# Minibinder design against a tick synaptobrevin-like protein

The target was a putative synaptobrevin/VAMP-like protein from Ixodes ricinus.

Target sequence: MGPIEYVAVARGTVVLVSHQETGAHFDYLVEDVLRDIPTGAEFKTTRPRGGFTFHLLVGGDLVFVCATSPDASLHVAFQCLAQVKERFLLGSLPVRAQVAEQHELDRDFGSVAAEIMSRCNEGQSKES

Starting binder sequence: SSFWVELMLPDGIILELDVEGKPNEDGKPELYFKSNNPKYDKKDLIAILAAYGFGDELKRMLQ

Co-folded model of the target and the binder:
């Protein structure tokens, strides 16, 4: 089991799509984290919350999020988020993201998020 | 309370910060910074963070 347990894409505080391996209440935690995050600039940041480290790649109106165990590599987490961002931005989803409701994009992107999360976790295991 | 942040400054320099709010020697809340760039002092870092929208979070860390 790799360090990344949750991946999401949000508009402001609205989670548009997420994927998780466990039954933990990640959406609640990430919504709380997102309330503190300024938008309009581009940056990377982390927030400890609920026994996890939330990693946030902030770009424009979108926030790319993953949650990891506290000792996970920042590099691994942000490389995962860069891949999520790249895949999310390639198609028509960014236009839909401007008006989508909470979890409206799960069926459109959830499996892609899952594939990226799994691949990033397996790469971490192989390299360590 | 603490957080990590990586900002891209207008001159293209990457500023990486650990930000912590904790009591000083007198027991008063104070901000402490660890930075990858020693030329920015505490006042500079507060101003930069406020410009990126972190002003309210910094104020909350001082409560």
């Amino acid at each position: 089991m790799g360090p990344i347990e949750y991946v999401a894409v949000a508009r402001g505080t609205v989670v548009l799509v997420s994927h998780q391996e466990t039954g933990a209440h990640f959406d609640y935690l990430v919504e709380d984290v997102l309330r503190d995050i300024p938008t309009g600039a581009e940056f990377k940041t982390t927030r400890p919350r609920g026994g996890f480290t939330f990693h946030l790649l902030v770009g424009g109106d979108l926030v790319f999020v993953c949650a990891t165990s506290p000792d996970a590599s920042l590099h691994v987490a942000f490389q995962c988020l860069a891949q999520v961002k790249e895949r999310f931005l390639l198609g028509s989803l960014p236009v839909r993201a401007q008006v989508a409701e909470q979890h409206e994009l799960d069926r459109d992107f959830g499996s892609v998020a899952a594939e990226i999360m799994s691949r990033c976790n397996e790469g971490q295991s192989k390299e360590s | 309370s603490s957080f990590w942040v990586e900002l891209m400054l207008p001159d293209g320099i990457i500023l990486e910060l650990d930000v912590e709010g904790k009591p000083n020697e007198d027991g008063k809340p104070e901000l402490y910074f660890k930075s990858n760039n020693p030329k920015y002092d505490k006042k500079d870092l507060i101003a930069i963070l406020a410009a990126y929208g972190f002003g309210d979070e910094l104020k909350r860390m001082l409560q």

All structures and outcomes here were predicted rather than measured, and real binding may differ.

1. The first candidate carried Leu7Lys and Tyr52Pro. Leu7, in the binder's first strand, had rested against target Phe43, and Tyr52, in its first helix, against target Ala41. Predicted affinity fell sharply, and the starting design remained the baseline. The candidate could not be placed reliably on the target. Proline may have disrupted the helix, and a charged lysine may have been ill suited to a nonpolar contact.

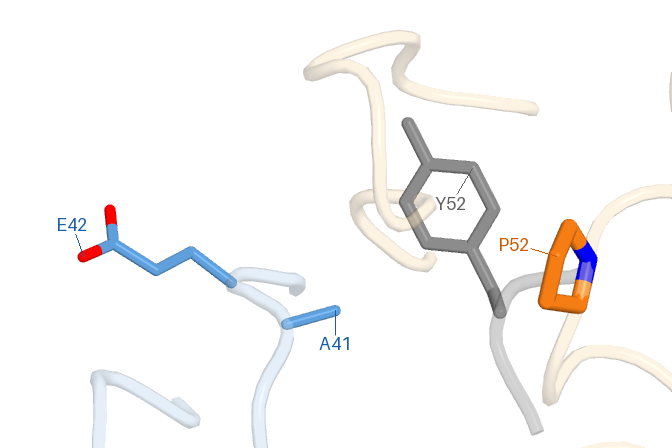
Tyr52Pro overlaid on the baseline's pose, with the old side chain in gray, the new one in orange, and target Ala41 and Glu42 in blue. Dashes in these pictures mark polar contacts in a single prediction; the text follows the consensus of the predictions, so the two can differ.

2. Ser2Asn, Phe54Tyr and Glu57Asp came next. Ser2 had grazed target Pro48. In the binder's second helix, Phe54 had lain against target Pro38 and Phe43, while Glu57 had formed a salt bridge with target Arg47, close to the like charge of target Asp36. This was a far poorer predicted binder and was dropped. Its position was uncertain, but one possible cost was burying a tyrosine hydroxyl against a nonpolar patch.

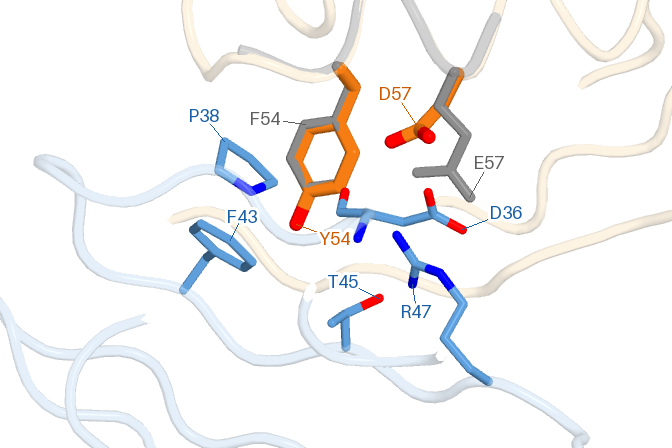
Phe54Tyr and Glu57Asp overlaid on the baseline's pose, near target Asp36, Pro38, Phe43 and Arg47.

3. Trp4Leu, Val5Ile and Glu6Ser changed the middle of the first strand. Trp4 had contacted target Lys44, Thr45, Thr46, Leu74 and Phe78, Val5 had touched target Phe43 and Thr45, and Glu6 had made a salt bridge with target Lys44. The candidate was expected to be a weaker binder, so the baseline stood. The backbone hydrogen bonds to target Lys44, Thr45 and Thr46 survived, and Ile5 kept the valine's partners. However, Leu4 lacked the tryptophan's broad packing and Ser6 could not form the salt bridge, which suggested that these side chains added something beyond strand pairing.

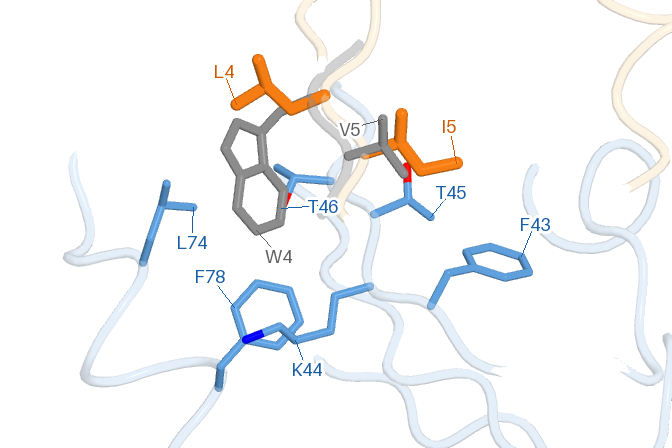
Trp4Leu and Val5Ile with target Phe43 through Thr46, Leu74 and Phe78.

4. Phe3Leu, Val5Ile and Leu7Ile altered one face of the same strand. Phe3 had leaned on target Arg47, Val5 on target Phe43 and Thr45, and Leu7 on target Phe43. Predicted affinity was about the same, and the mutations were not adopted. Leu3 and Ile7 made only glancing contacts, while Ile5 still met Phe43. The backbone hydrogen bond from Trp4 to target Thr46 disappeared, as did a salt bridge from binder Arg60 to target Asp36. The contacts did not explain why these losses cost so little.

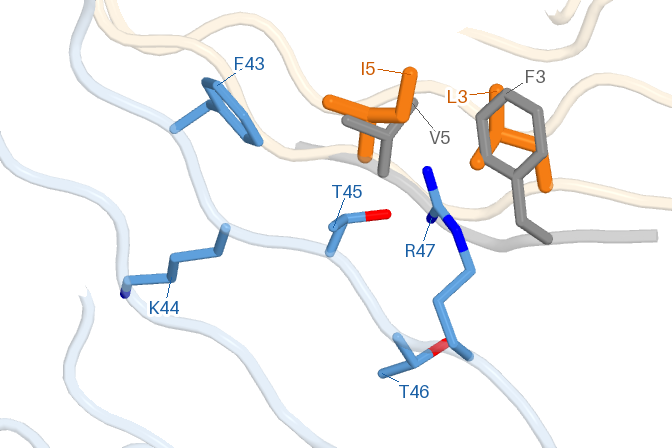
Val5Ile and Phe3Leu beside target Phe43 through Arg47.

5. Trp4Met was paired with Tyr52Pro. Trp4 had reached across the target strand at Lys44 through Thr46 to the helical Leu74 and Phe78, and Tyr52 had touched target Ala41. The result was a much poorer predicted binder and was discarded. No dependable arrangement of the complex emerged. Flexible methionine may have been a poor substitute for the flat indole ring, although the helix proline, shared with candidate 1, could have been enough to cause the drop.

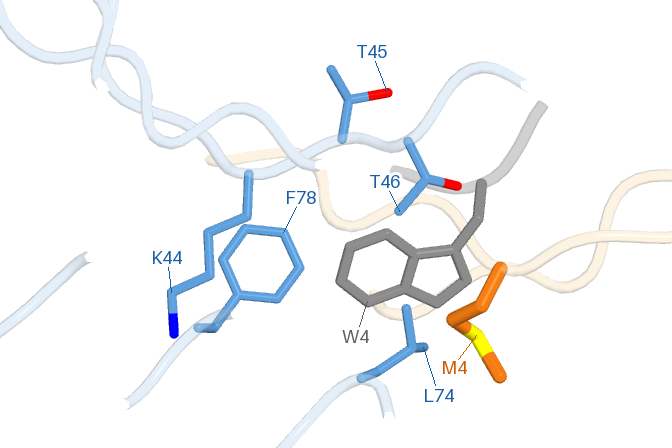
Trp4Met overlaid on the baseline's pose, among target Lys44, Thr45, Thr46, Leu74 and Phe78.

6. Lys43Ala and Leu45Ala shortened two side chains in the binder's first helix, neither of which had been in steady contact with the target. Predicted affinity rose, and this candidate became the baseline. The alanines made no lasting target contact either, so the interface offered no explanation. Alanine favors helices and may have helped the binder hold its shape.

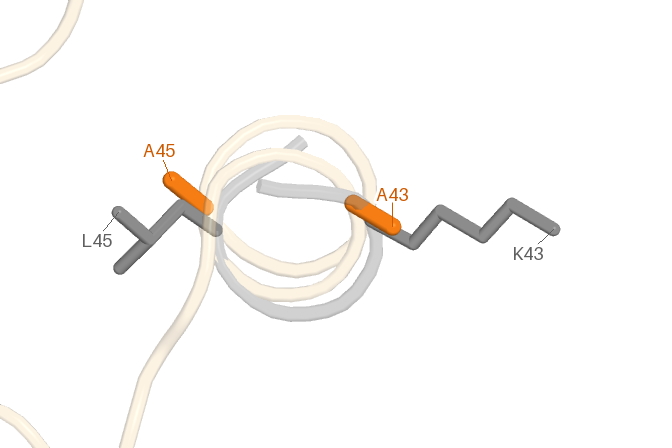
Lys43Ala and Leu45Ala in the binder, with no target residue near enough to draw.

7. Ser1Asp and Glu57Leu were tried together. Ser1 had lacked a regular partner, while Glu57 had paired with target Arg47 and sat near the negative charge of target Asp36. The candidate was a better predicted binder, and both mutations were carried forward. Asp1 now made the salt bridge with Arg47, and Leu57 lay against Asp36. The pair probably relieved repulsion at Asp36 while still giving Arg47 an acidic partner, even though binder Arg60 now sat near that arginine's positive charge.

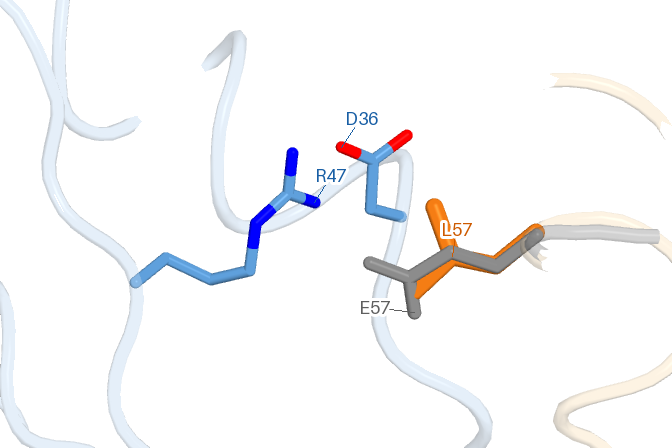
Glu57Leu next to target Asp36 and Arg47.

8. Met8Glu, Leu17Ile and Ser35Thr fell in the binder's first, second and third strands, at positions with no consistent target contact. This candidate was expected to be a stronger binder and took over as the baseline. None of the new side chains engaged the target steadily. Leu7 lost its contact with target Phe43, and binder Arg60 came near target Arg49, neither of which accounted for the gain. Isoleucine and threonine are branched at the beta carbon and suit strands, so they may have steadied the sheet.

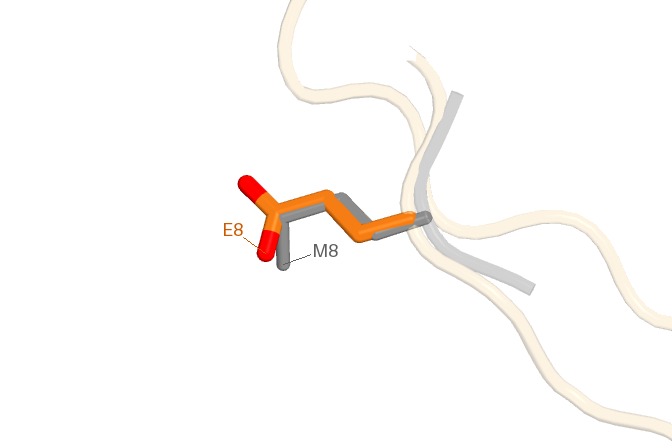
Met8Glu, with no target residue close enough to show.

9. The next candidate combined Asp1Ala, Trp4Thr and Phe54Ile. On the target, Asp1 had paired with Arg47, Trp4 had covered Lys44 through Thr46, Leu74 and Phe78, and Phe54 had met Pro38 and Phe43. Predicted affinity fell steeply, leaving the baseline in place. The binding geometry was unresolved. Removing a salt bridge and two aromatic side chains at once probably left too little to hold the binder in position.

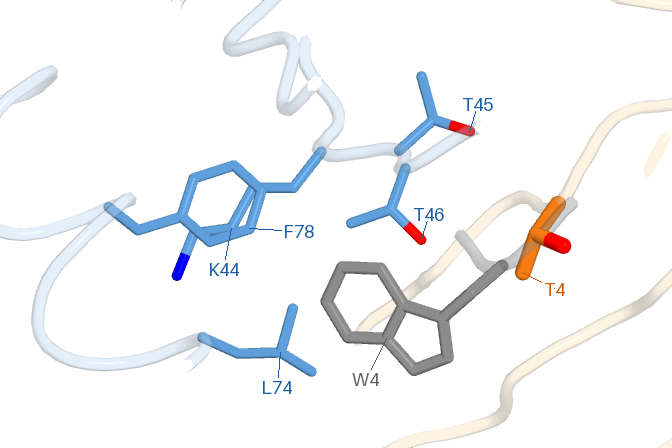
Trp4Thr with target Lys44, Thr45, Thr46, Leu74 and Phe78.

10. Ile13Thr accompanied Leu57Glu, a return to the starting residue. Ile13, in the second strand, had made no steady target contact, and Leu57 had rested against target Asp36. This was a far poorer predicted binder and was not kept. Thr13 found no regular partner. Glu57 regained its salt bridge with target Arg47, but Asp1 lost its own, and the baseline's backbone hydrogen bond from Ser2 to Arg47 also vanished. The glutamate may have drawn the arginine away from the binder's N-terminus, though Thr13 could also have unsettled the fold.

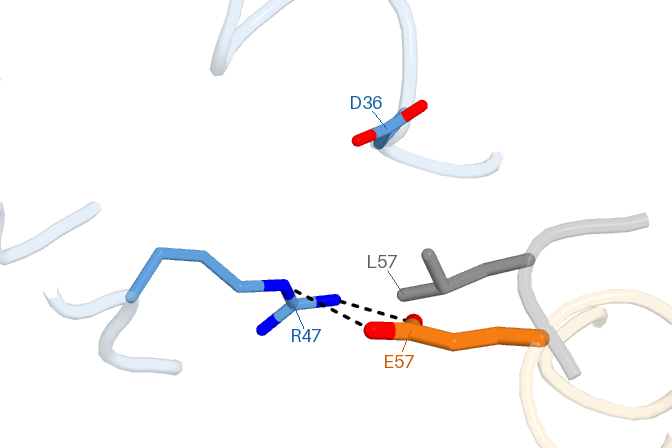
Leu57Glu beside target Asp36 and Arg47.

11. Tyr32Phe and Asp41Ser changed the binder's third strand and a loop, where neither original residue had consistently touched the target. Predicted affinity was essentially unchanged, and the baseline was retained. The new residues likewise had no steady target partners. Phe3 stopped leaning on target Arg47, and binder Arg60 was no longer near target Arg49, so a lost contact and an eased repulsion may have offset each other.

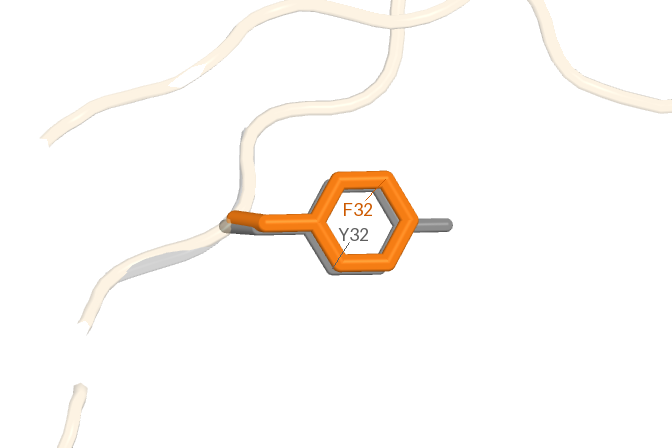
Tyr32Phe, with no target residue within drawing range.

12. Phe3Thr, Phe54Met and Arg60Met followed. Phe3 had contacted target Arg47, and Phe54 target Pro38 and Phe43. Arg60 had formed a salt bridge with target Asp36 while lying near target Arg47 and Arg49. Expected to be a much weaker binder, the candidate was set aside. Its placement was too uncertain to assign contacts. Any relief of repulsion between arginines was presumably outweighed by losing the salt bridge, the aromatic rings, or both.

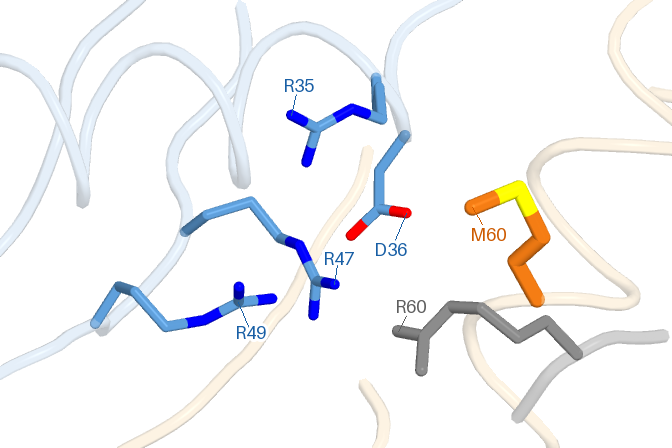
Arg60Met overlaid on the baseline's pose, near target Arg35, Asp36, Arg47 and Arg49.

13. Phe3Tyr added a hydroxyl to the ring that had lain against target Arg47, and Arg60Phe replaced the salt bridge partner of target Asp36. Predicted affinity fell a long way, and neither mutation was kept. No reliable binding mode was found. A bulky nonpolar ring seemed a poor match for the charged surroundings of position 60, but its effect could not be separated from that of Tyr3.

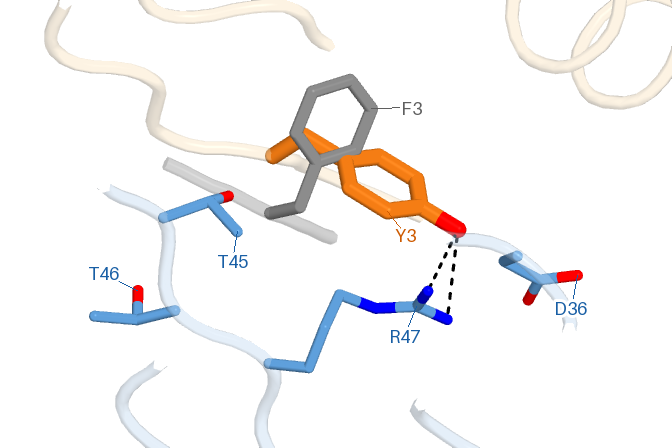
Phe3Tyr with target Asp36, Thr45, Thr46 and Arg47.

14. This candidate carried Ser2Glu, Tyr52Phe and Leu57Phe. Ser2 had made a backbone hydrogen bond to target Arg47, Tyr52 had touched target Ala41, and Leu57 had touched target Asp36. It was a much poorer predicted binder, and the baseline held. Without a trustworthy model of the complex, the cause stayed open. Phenylalanine may have been too bulky at position 57, or the added charge or missing hydroxyl may have mattered.

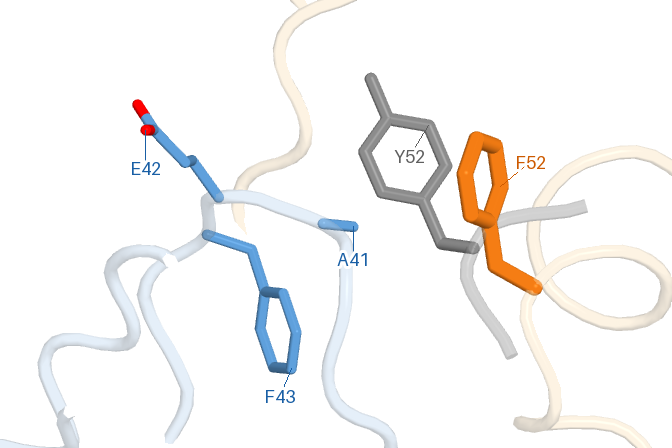
Tyr52Phe near target Ala41, Glu42 and Phe43.

15. Asp1Met, Trp4Val and Leu57Arg were introduced together. On the target, Asp1 had paired with Arg47, Trp4 had spanned the surface from Lys44 through Thr46 to Leu74 and Phe78, and Leu57 had met Asp36. A large fall in predicted affinity ruled the candidate out. It had no well-defined position on the target. Valine was probably too short to replace tryptophan, and the other mutations removed an acidic partner for Arg47 while adding positive charge nearby.

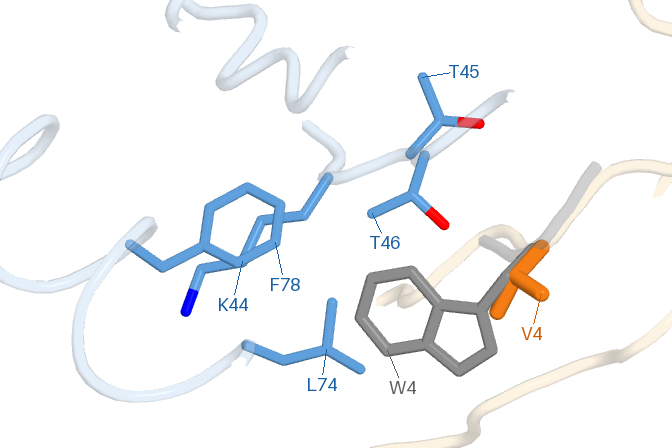
Trp4Val among target Lys44, Thr45, Thr46, Leu74 and Phe78.

16. Phe3Thr was tried with Arg60Asn. Phe3 had lain along target Arg47, and Arg60 had paired with target Asp36. The candidate was expected to be a far weaker binder and was dropped. Its contacts could not be established. As in candidate 12, threonine offered less packing surface and position 60 lost its charge, and either may have mattered. This time the drop occurred with Phe54 intact.

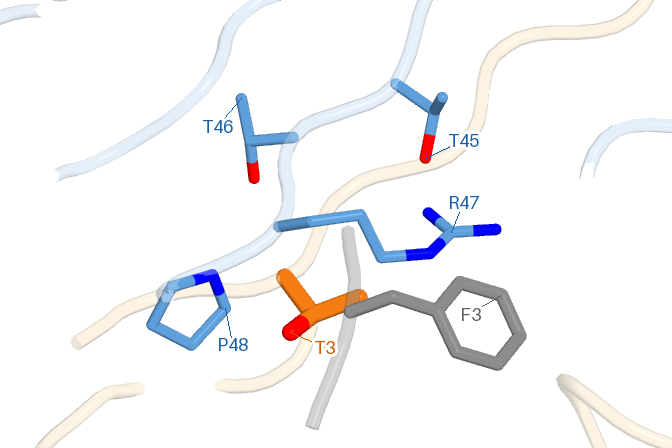
Phe3Thr beside target Thr45, Thr46, Arg47 and Pro48.

17. Gly53Ala, Phe54Leu and Arg60Glu altered the second helix and the loop before it. Gly53 had brushed target Pro38, Phe54 had covered target Pro38 and Phe43, and Arg60 had paired with target Asp36. Predicted affinity fell greatly, so the baseline was unchanged. The complex could not be modelled with confidence. Glu60 may have repelled Asp36, while the other mutations may have strained the loop or reduced nonpolar contact.

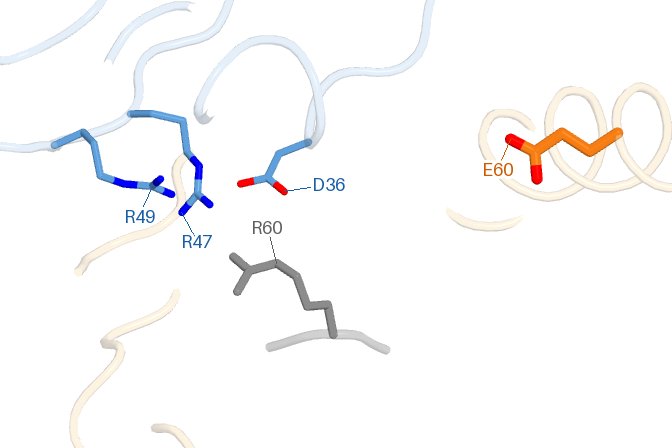
Arg60Glu overlaid on the baseline's pose, with target Asp36, Arg47 and Arg49.

18. Phe3Met was combined with Leu57Glu. Phe3 had rested on target Arg47, and Leu57 on target Asp36. The candidate was a far poorer predicted binder and was not adopted. Met3 still touched Arg47, and Glu57 paired with that arginine while sitting near the like charge of Asp36. Leu7 regained contact with target Phe43 as Val5 lost it. Asp1 and Ser2 lost their bonds to Arg47, as in candidate 10, which supported the inference that Glu57 competed with the N-terminus.

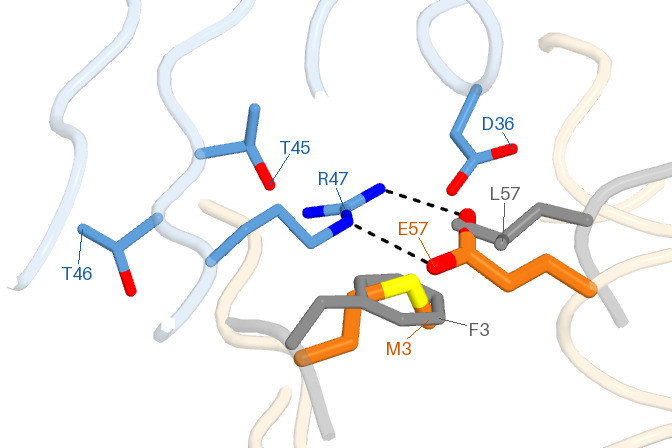
Phe3Met and Leu57Glu with target Asp36, Thr45, Thr46 and Arg47.

The best design overall was candidate 8, a far better predicted binder than the starting design, with a confidently modelled interface. It carried Ser1Asp, Met8Glu, Leu17Ile, Ser35Thr, Lys43Ala, Leu45Ala and Glu57Leu.

Final binder sequence: DSFWVELELPDGIILEIDVEGKPNEDGKPELYFKTNNPKYDKADAIAILAAYGFGDLLKRMLQ

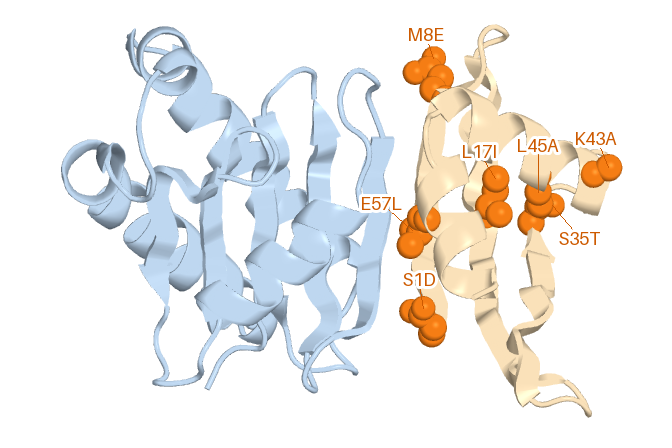
The final complex, with the target in pale blue, the binder in pale orange, and side chains that differ from the start as orange spheres.

The predictions favored a binder whose first strand paired with the target strand around Lys44 through Thr46. Along it, they favored tryptophan at position 4 reaching target Leu74 and Phe78, and acidic residues at positions 1 and 6 for target Arg47 and Lys44. Nonpolar side chains suited positions 3 and 5, where leucine and isoleucine were tolerated. From the helices, the favored contacts were Tyr52 on target Ala41, Phe54 on target Pro38 and Phe43, and both the uncharged Leu57 and the positive Arg60 at target Asp36. Residues suited to the binder's own helix and strands also appeared to help without touching the target.

The predictions disfavored candidates with a smaller residue at position 4, proline at 52, threonine at 3, glutamate at 57 alongside Asp1, or a replacement for Phe54 or Arg60. Every candidate carried several mutations, so each of these single-position preferences remained an inference.